# An antibody at the surface of a DUF2314 protein

Our starting design is an antibody Fv that sits against a patch of strands and loops on a bacterial DUF2314 domain-containing protein.

The target: MTNPSYVLDSGEALHAESPETFYLPSVEARRSLRPGALAKLVFRGQDVDGHMHVERMWVQVTQAGGGNYRGTLSNSPYYIVGLNHGDDVPFRPEHVIQIDA

The starting design: VH: EVQLLESGGGLVQPGGSLRLSCAASGFTFSNYWMSWVRQAPGKGLEWVSSINEDGDPAYYADSVKGRFTISRDNSKNTLYLQMNSLRAEDTAVYYCAREPNMRKKVKDNEAVWGQGTTVTVSS VL: QAVLTQPASLSASPGASASLTCTLRSGLNVGDYHIYWYQQKPGSPPQYLLRYYSDSDKQQGSGVPSRFSGSKDASANAGILLISGLQSEDEADYYCMIIDSNPHVFGGGTKLTVL

A model of the two together, with the target as the first chain:
Amino acid sequence: MTNPSYVLDSGEALHAESPETFYLPSVEARRSLRPGALAKLVFRGQDVDGHMHVERMWVQVTQAGGGNYRGTLSNSPYYIVGLNHGDDVPFRPEHVIQIDA
Amino acid sequence: EVQLLESGGGLVQPGGSLRLSCAASGFTFSNYWMSWVRQAPGKGLEWVSSINEDGDPAYYADSVKGRFTISRDNSKNTLYLQMNSLRAEDTAVYYCAREPNMRKKVKDNEAVWGQGTTVTVSS
Amino acid sequence: QAVLTQPASLSASPGASASLTCTLRSGLNVGDYHIYWYQQKPGSPPQYLLRYYSDSDKQQGSGVPSRFSGSKDASANAGILLISGLQSEDEADYYCMIIDSNPHVFGGGTKLTVL
């Protein structure tokens, strides 16, 4: 189930744009998350006035399987409407920009 | 008139504790995120902590994580900062700030700062 | 590398304009952020001035004169605070701030002197 209120930006694409200054965890680390780990993702969505914003927020992993993840949003969005603390967030290794196990 | 009034600052020894309070008036307190920002003598502004409308979740700067706890009581229009294990580098003026709400339309949506309360951590 | 970089000081004459910059580090794109600006006079708390995301998404603080305005320079990856028609009371410290994953990040501040 997807939430139309946001999209996740690709951390791999962000790295490709600025490889000398935007670093990712290794592909191996990003593919090896276990339940309970925290992964930082890049959320893009609209505020109350319909303007787009980017928020880098933490998700606590709840399911890991087949290189795909689900987690619980650990932050309250500052801008993005329709996305809340505690919401279920499906994501993939390419979305992960930081890990805090 | 929107007002934020901090209290609870003082002189404390390293390792001690203080609890700061911020009394809010002139606006619907429960519509806003609130924050603490500090300024050491002669230095710039440093964000300390923020808390959403409902009091959960709360966020902390790395420098205070595990030692400070932000909380709020919406029935009393009051924001709190419990500061434990204080260090000399925590010496600062602590400001209470109202943050704009970017997720719902509110009548008055600008940031507002209090006058600050001074915390001095010294032997 | 600091997340936000501001020049430590800037001087300008009364009646002139001052352009204060707030540069984001590599890896952040200024186009993605609201840039918040605060003024602080000696012995006083900071005062909110304005917020700028785009010409269609910005906010002037209550009572802040229109000679204060915000913008962005995408090629420099910077937010800009423009103060036109400088007056002696504009002498102050100016801080920029962004919100990045729920830490608020302040620049180091610029001391503006009006001579």

Numbering runs sequentially along each chain, not by an antibody scheme. Target Y78 and Y79 lie between the antibody's chains, met by CDR-H3, CDR-L1 and CDR-L3. CDR-H3 also reaches target V48 and D49, CDR-H2 rests near target S76, and the light chain follows the target strand from H51 to R56. All structures and binding effects here are computed, and only experiments could confirm them. We compare each mutant with the reference, the best design so far.

## CDR-L1 and CDR-H3 beside the target's tyrosines

Is it true that light-chain H34->P would leave binding unaffected? No, predicted binding rises, and this mutant becomes the reference. Histidine hydrogen-bonds to target H53 and lies against H53 and Y79, while proline keeps the Y79 contact. Its compact ring may suit that aromatic neighbour or steady the local backbone, though the contacts alone don't explain the gain.

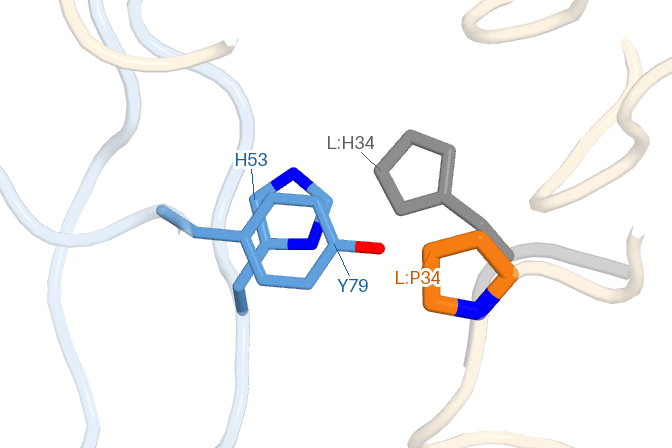
Light-chain H34->P, with the old side chain gray, the new one orange, and target H53 and Y79 blue. Throughout, dashed lines are the polar contacts of just the one model drawn; some don't hold up in repeat predictions, and the text doesn't count them.

Would heavy-chain R103->E hurt how the antibody sticks? Yes, it's predicted to hurt badly. Arginine lies along target Y78 through V81 and hydrogen-bonds to N84 and the backbone of I80 and L83. With glutamate, no reliable bound arrangement emerges. A shorter, negative side chain probably cannot replace a donor reaching toward backbone oxygens.

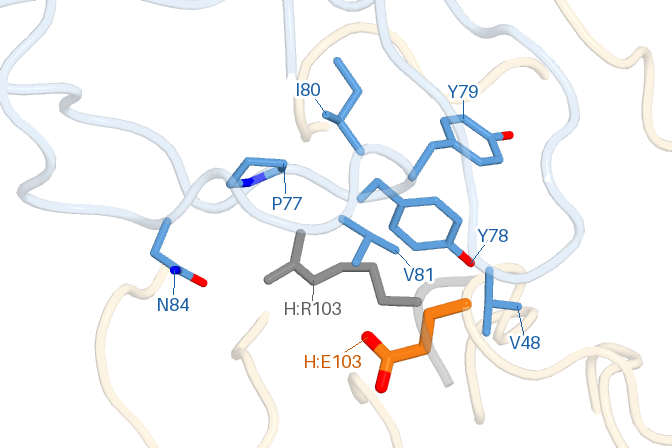
Heavy-chain R103->E laid onto the reference pose, with target V48, P77 through V81, and N84.

## The light-chain loops and CDR-H3

Is light-chain S26->Q predicted to make the better binder? No, it is predicted comparable, so we keep serine. Contact with target T21 gives way to a hydrogen bond to the E20 backbone, while heavy-chain E99 loses its bond to target Y78. The gains and losses may simply balance.

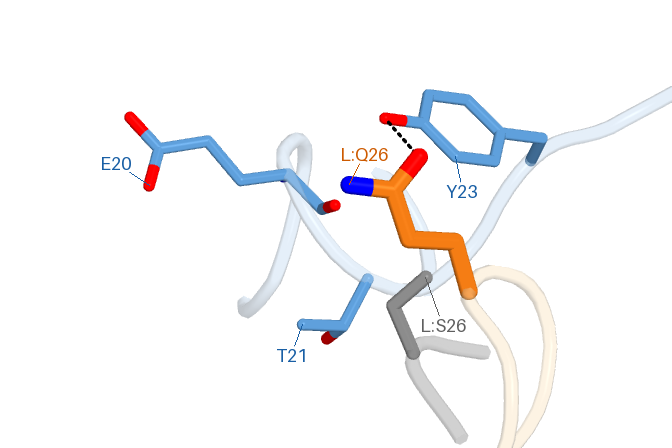
Light-chain S26->Q with target E20, T21 and Y23.

Does light-chain I99->Y disrupt association? No, modelled association is essentially unaffected, and the reference stands. Isoleucine rests against target Y78; tyrosine touches both Y78 and Y79 and hydrogen-bonds to Y78. But heavy-chain E99 loses its own bond to that residue, so we may just be exchanging partners.

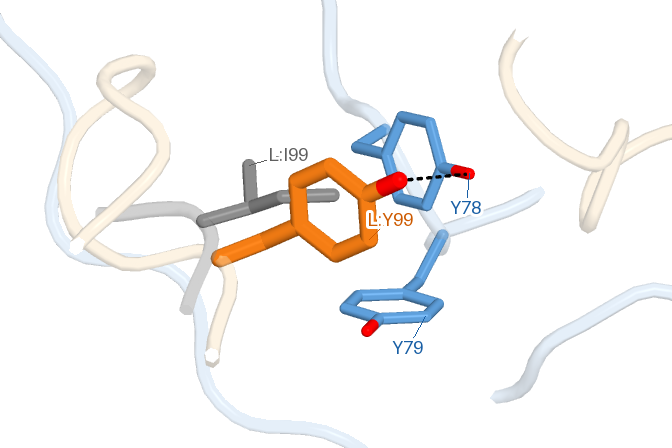
Light-chain I99->Y with target Y78 and Y79.

What is the expected outcome of heavy-chain M102->I? Probably diminished binding. Methionine packs against target Y78 and Y79, and its backbone pairs with that of target V48. Isoleucine touches target D47 and Y79 but loses the pairing. Next door, heavy-chain R103 trades packing on target I80 and V81 for a bond to the P77 backbone. Branching close to the main chain may shift this part of the loop.

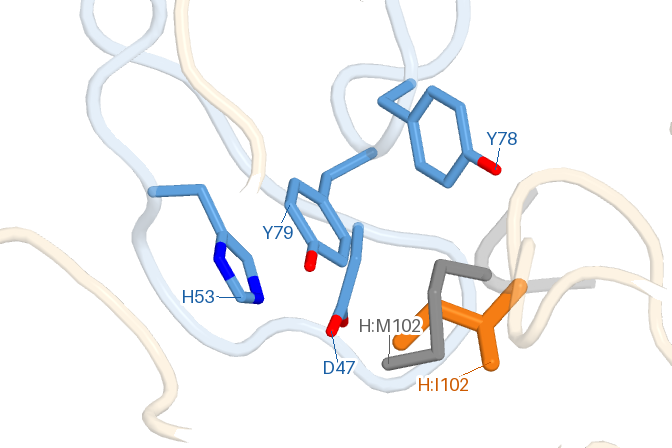
Heavy-chain M102->I with target D47, H53, Y78 and Y79.

Is it true that light-chain S56->Q would leave binding as it is? No, computed binding rises, and we carry this change forward with light-chain H34->P. Serine and glutamine both only graze target H51, so the contacts offer no explanation.

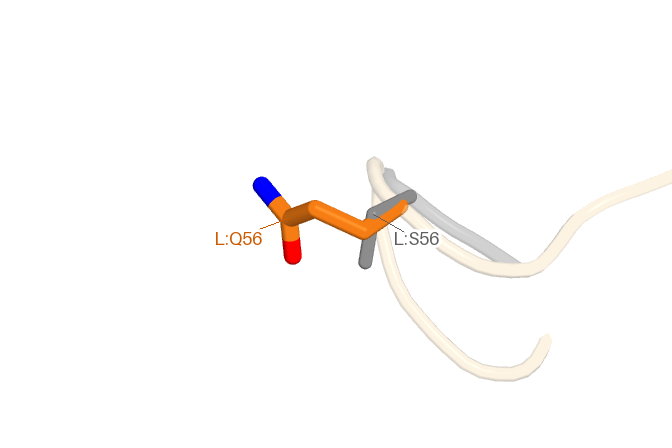
Light-chain S56->Q, with no target residue near enough to draw.

Would light-chain S101->R hurt the antibody's hold? Yes, the predicted damage is large. Serine hydrogen-bonds to target K40 and the backbone of R56, whereas the arginine mutant cannot be placed with confidence. We can infer that a long, positive side chain fits poorly beside those positive residues.

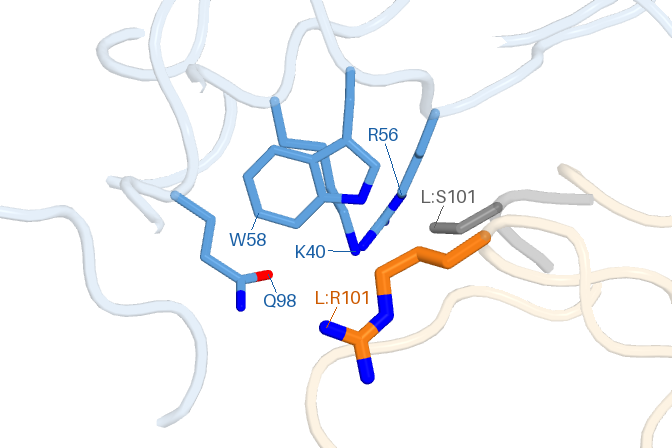
Light-chain S101->R laid onto the reference pose, with target K40, R56, W58 and Q98.

Is the heavy-chain P100->H mutant predicted to be the better binder? Yes, it is predicted better, and it becomes the reference. Proline only brushes target Y78 in the preceding reference, while histidine bonds to it through its backbone. Meanwhile, light-chain P34 gives up a contact it had picked up with target H53. Replacing proline may let the loop settle more favorably, but the starting design makes that backbone bond too, so the explanation is tentative.

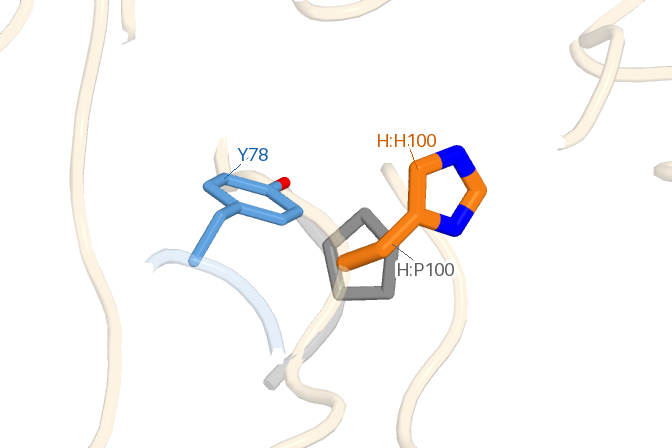
Heavy-chain P100->H with target Y78.

## The light chain near target V54, R56 and N75

Does light-chain G27->Y disrupt association? Yes, modelled association is severely disrupted. The backbone bond to target R56 survives, while heavy-chain E99 loses its bond to target Y78. We have seen that loss in mutants with no predicted penalty, so it is hardly a full explanation.

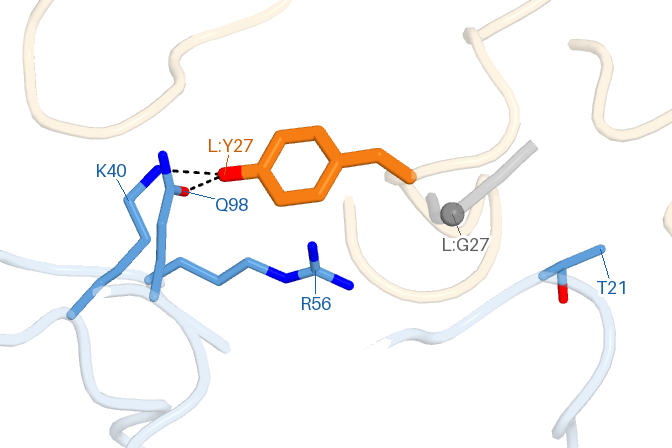
Light-chain G27->Y with target T21, K40, R56 and Q98.

What should we expect from light-chain G27->K? Binding is predicted unchanged, and we keep glycine. The backbone bond to target R56 again survives, and heavy-chain R103 gains contact with target V81. The position can evidently take a side chain; perhaps flexible lysine finds room where a rigid ring cannot.

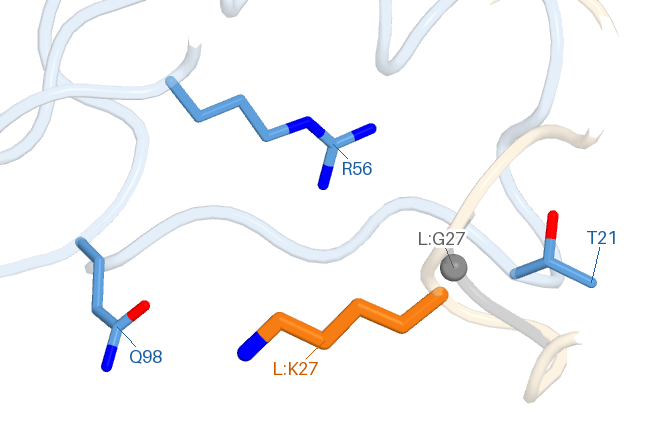
Light-chain G27->K with target T21, R56 and Q98.

Is it true that light-chain N102->D would leave binding unaffected? No, predicted binding drops sharply. Asparagine nestles against target N75 and hydrogen-bonds to it and to the S76 backbone. Aspartate holds no lasting contact, and light-chain S101 loses its bond to the target R56 backbone. The shapes are similar, so the missing amide donor or added charge is the likely cause.

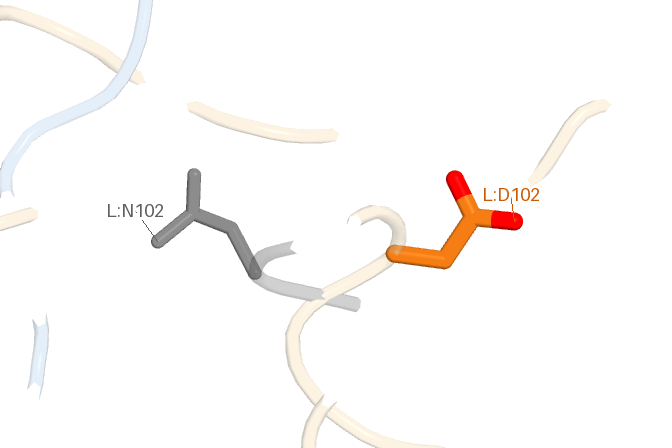
Light-chain N102->D, with the old binder laid onto the new pose and no target residue near enough to draw.

Would light-chain D32->P hurt binding? Yes, it's predicted to hurt a great deal. Both residues lie against target V54, but the surrounding contacts shift. Light-chain G27 loses its backbone bond to target R56, while light-chain N29 and Y33 gain bonds to target T21 and R56, respectively. Proline may force a loop shape whose cost the new bonds cannot repay.

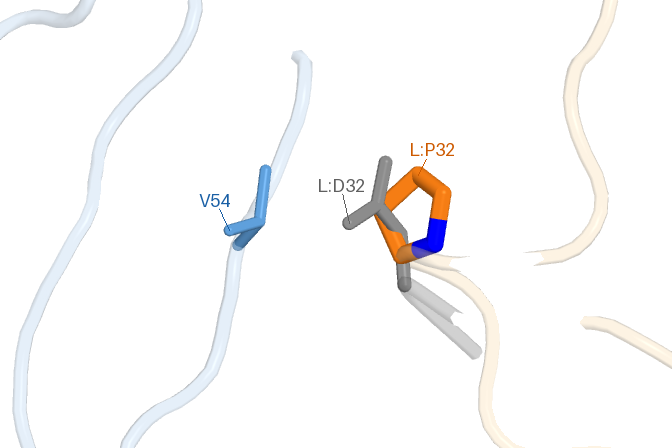
Light-chain D32->P with target V54.

## The tip of CDR-H3

Is heavy-chain R103->I predicted to give the better binder? No, it is predicted far worse, with no dependable placement on the target. Isoleucine could in principle pack against target Y78 and Y79, but its side chain cannot supply arginine's hydrogen bonds to target I80, L83 and N84.

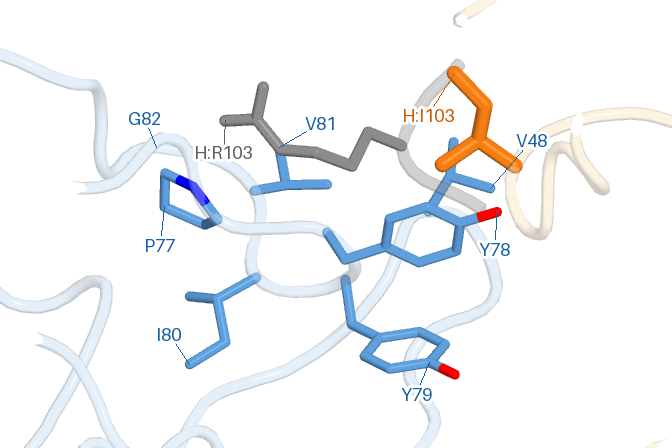
Heavy-chain R103->I laid onto the reference pose, with target V48 and P77 through G82.

Does heavy-chain K105->T disrupt association? Yes, the predicted disruption is severe, and the bound geometry becomes uncertain. Lysine lies across target V48 and forms a salt bridge with D49. Short, neutral threonine cannot make that bridge and probably loses the packing too.

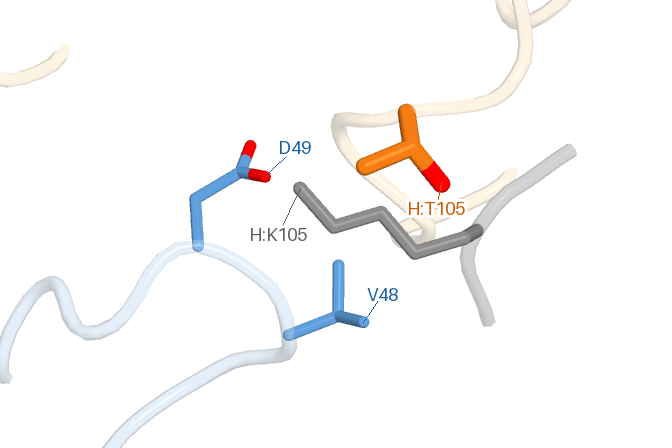
Heavy-chain K105->T laid onto the reference pose, with target V48 and D49.

What is the expected outcome of heavy-chain R103->S? Probably greatly diminished binding, and no trustworthy complex emerges. Serine can donate a hydrogen bond, but it is presumably too short to cover target Y78 and Y79 and reach the backbone beyond, as arginine does.

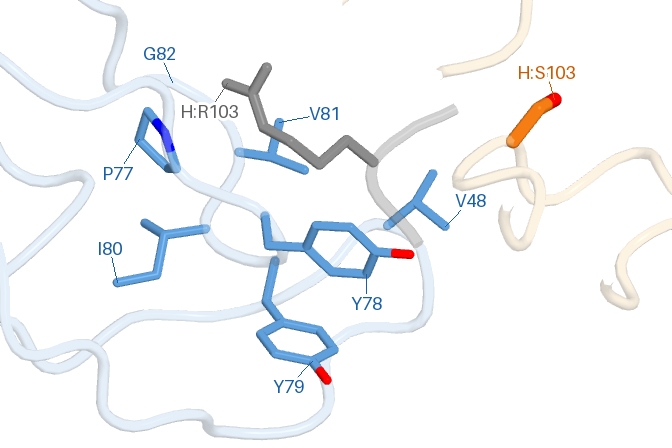
Heavy-chain R103->S laid onto the reference pose, with target V48 and P77 through G82.

## Around the target loop from N75 to N84

Is it true that light-chain Y36->F would make no difference to binding? No, computed binding falls steeply. Removing the hydroxyl removes the hydrogen bond to target Y79, which the ring now scarcely meets. Bonds from heavy-chain E99 to target Y78 and from light-chain D57 to target H51 also disappear, suggesting that the hydroxyl helps align the wider interface.

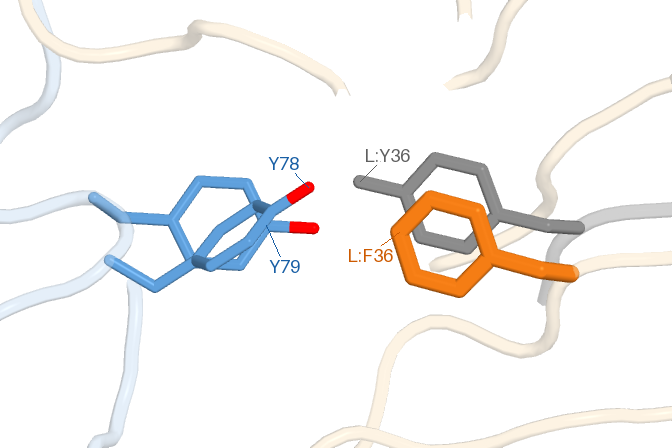
Light-chain Y36->F with target Y78 and Y79.

Would heavy-chain Y59->L hurt how the antibody sticks? Yes, a large loss is predicted. Tyrosine hydrogen-bonds to the target S76 backbone, while leucine merely skims target N75, and light-chain N102 loses its bond to that residue. Heavy-chain Y59 and light-chain N102 may work together to hold this stretch.

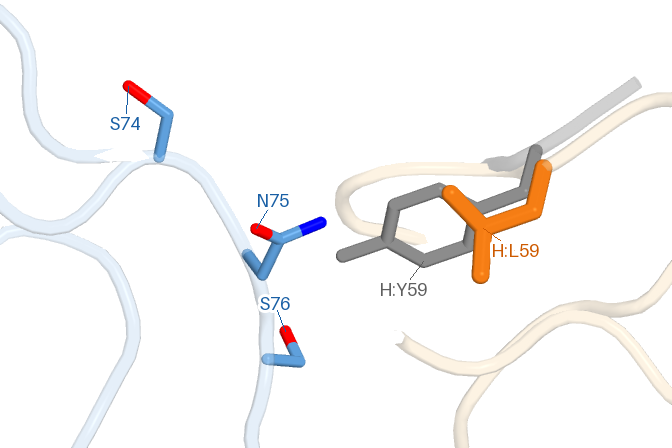
Heavy-chain Y59->L with target S74, N75 and S76.

Is the heavy-chain R103->L mutant predicted to bind better? No, it is predicted far worse, and its position on the target is unresolved. Leucine offers hydrophobic surface for the target's tyrosines but none of arginine's polar bonds. Together with glutamate, isoleucine and serine, it suggests that this site needs both reach and hydrogen-bond donors, possibly with positive charge.

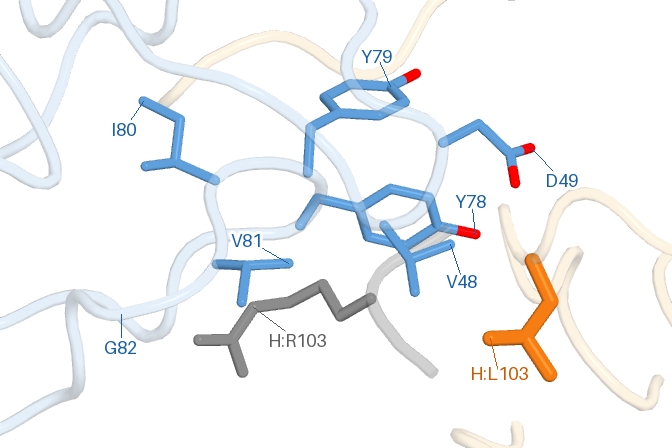
Heavy-chain R103->L laid onto the reference pose, with target V48, D49 and Y78 through G82.

## The interface as a whole

The best design is light-chain H34->P + light-chain S56->Q + heavy-chain P100->H. It is predicted to bind far better than the start, with a confidently modelled interface.

Its sequence: VH: EVQLLESGGGLVQPGGSLRLSCAASGFTFSNYWMSWVRQAPGKGLEWVSSINEDGDPAYYADSVKGRFTISRDNSKNTLYLQMNSLRAEDTAVYYCAREHNMRKKVKDNEAVWGQGTTVTVSS VL: QAVLTQPASLSASPGASASLTCTLRSGLNVGDYPIYWYQQKPGSPPQYLLRYYSDQDKQQGSGVPSRFSGSKDASANAGILLISGLQSEDEADYYCMIIDSNPHVFGGGTKLTVL

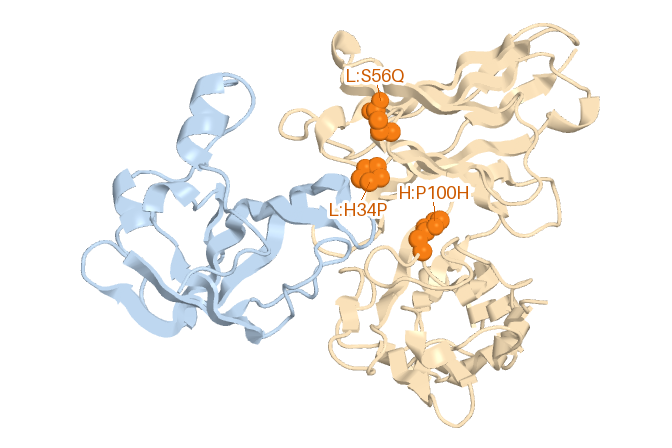
The final complex, with the target pale blue, the binder pale orange, and side chains that differ from the start as orange spheres.

So what does this target want? The predictions favor well-placed hydrogen bonds around its tyrosine-bearing loop. That means arginine at heavy-chain 103 to span target Y78 and Y79 and reach the backbone beyond, tyrosine at light-chain 36 for target Y79, and heavy-chain Y59 with the neutral amide of light-chain N102 for target N75 and S76. Nearby, they favor the long, positive heavy-chain K105 opposite target D49, the unbranched heavy-chain M102 beside target V48, and the small, polar light-chain S101 beside target K40 and R56.

With those in place, the predictions prefer proline at light-chain 34, glutamine at light-chain 56 and histidine at heavy-chain 100, for reasons the contacts reveal only in part. They tolerate light-chain Q26, K27 or Y99 without rewarding them. They advise against tyrosine at light-chain 27, proline at light-chain 32, arginine at light-chain 101, aspartate at light-chain 102, and trading the loop's hydrogen-bonding partners for purely hydrophobic side chains.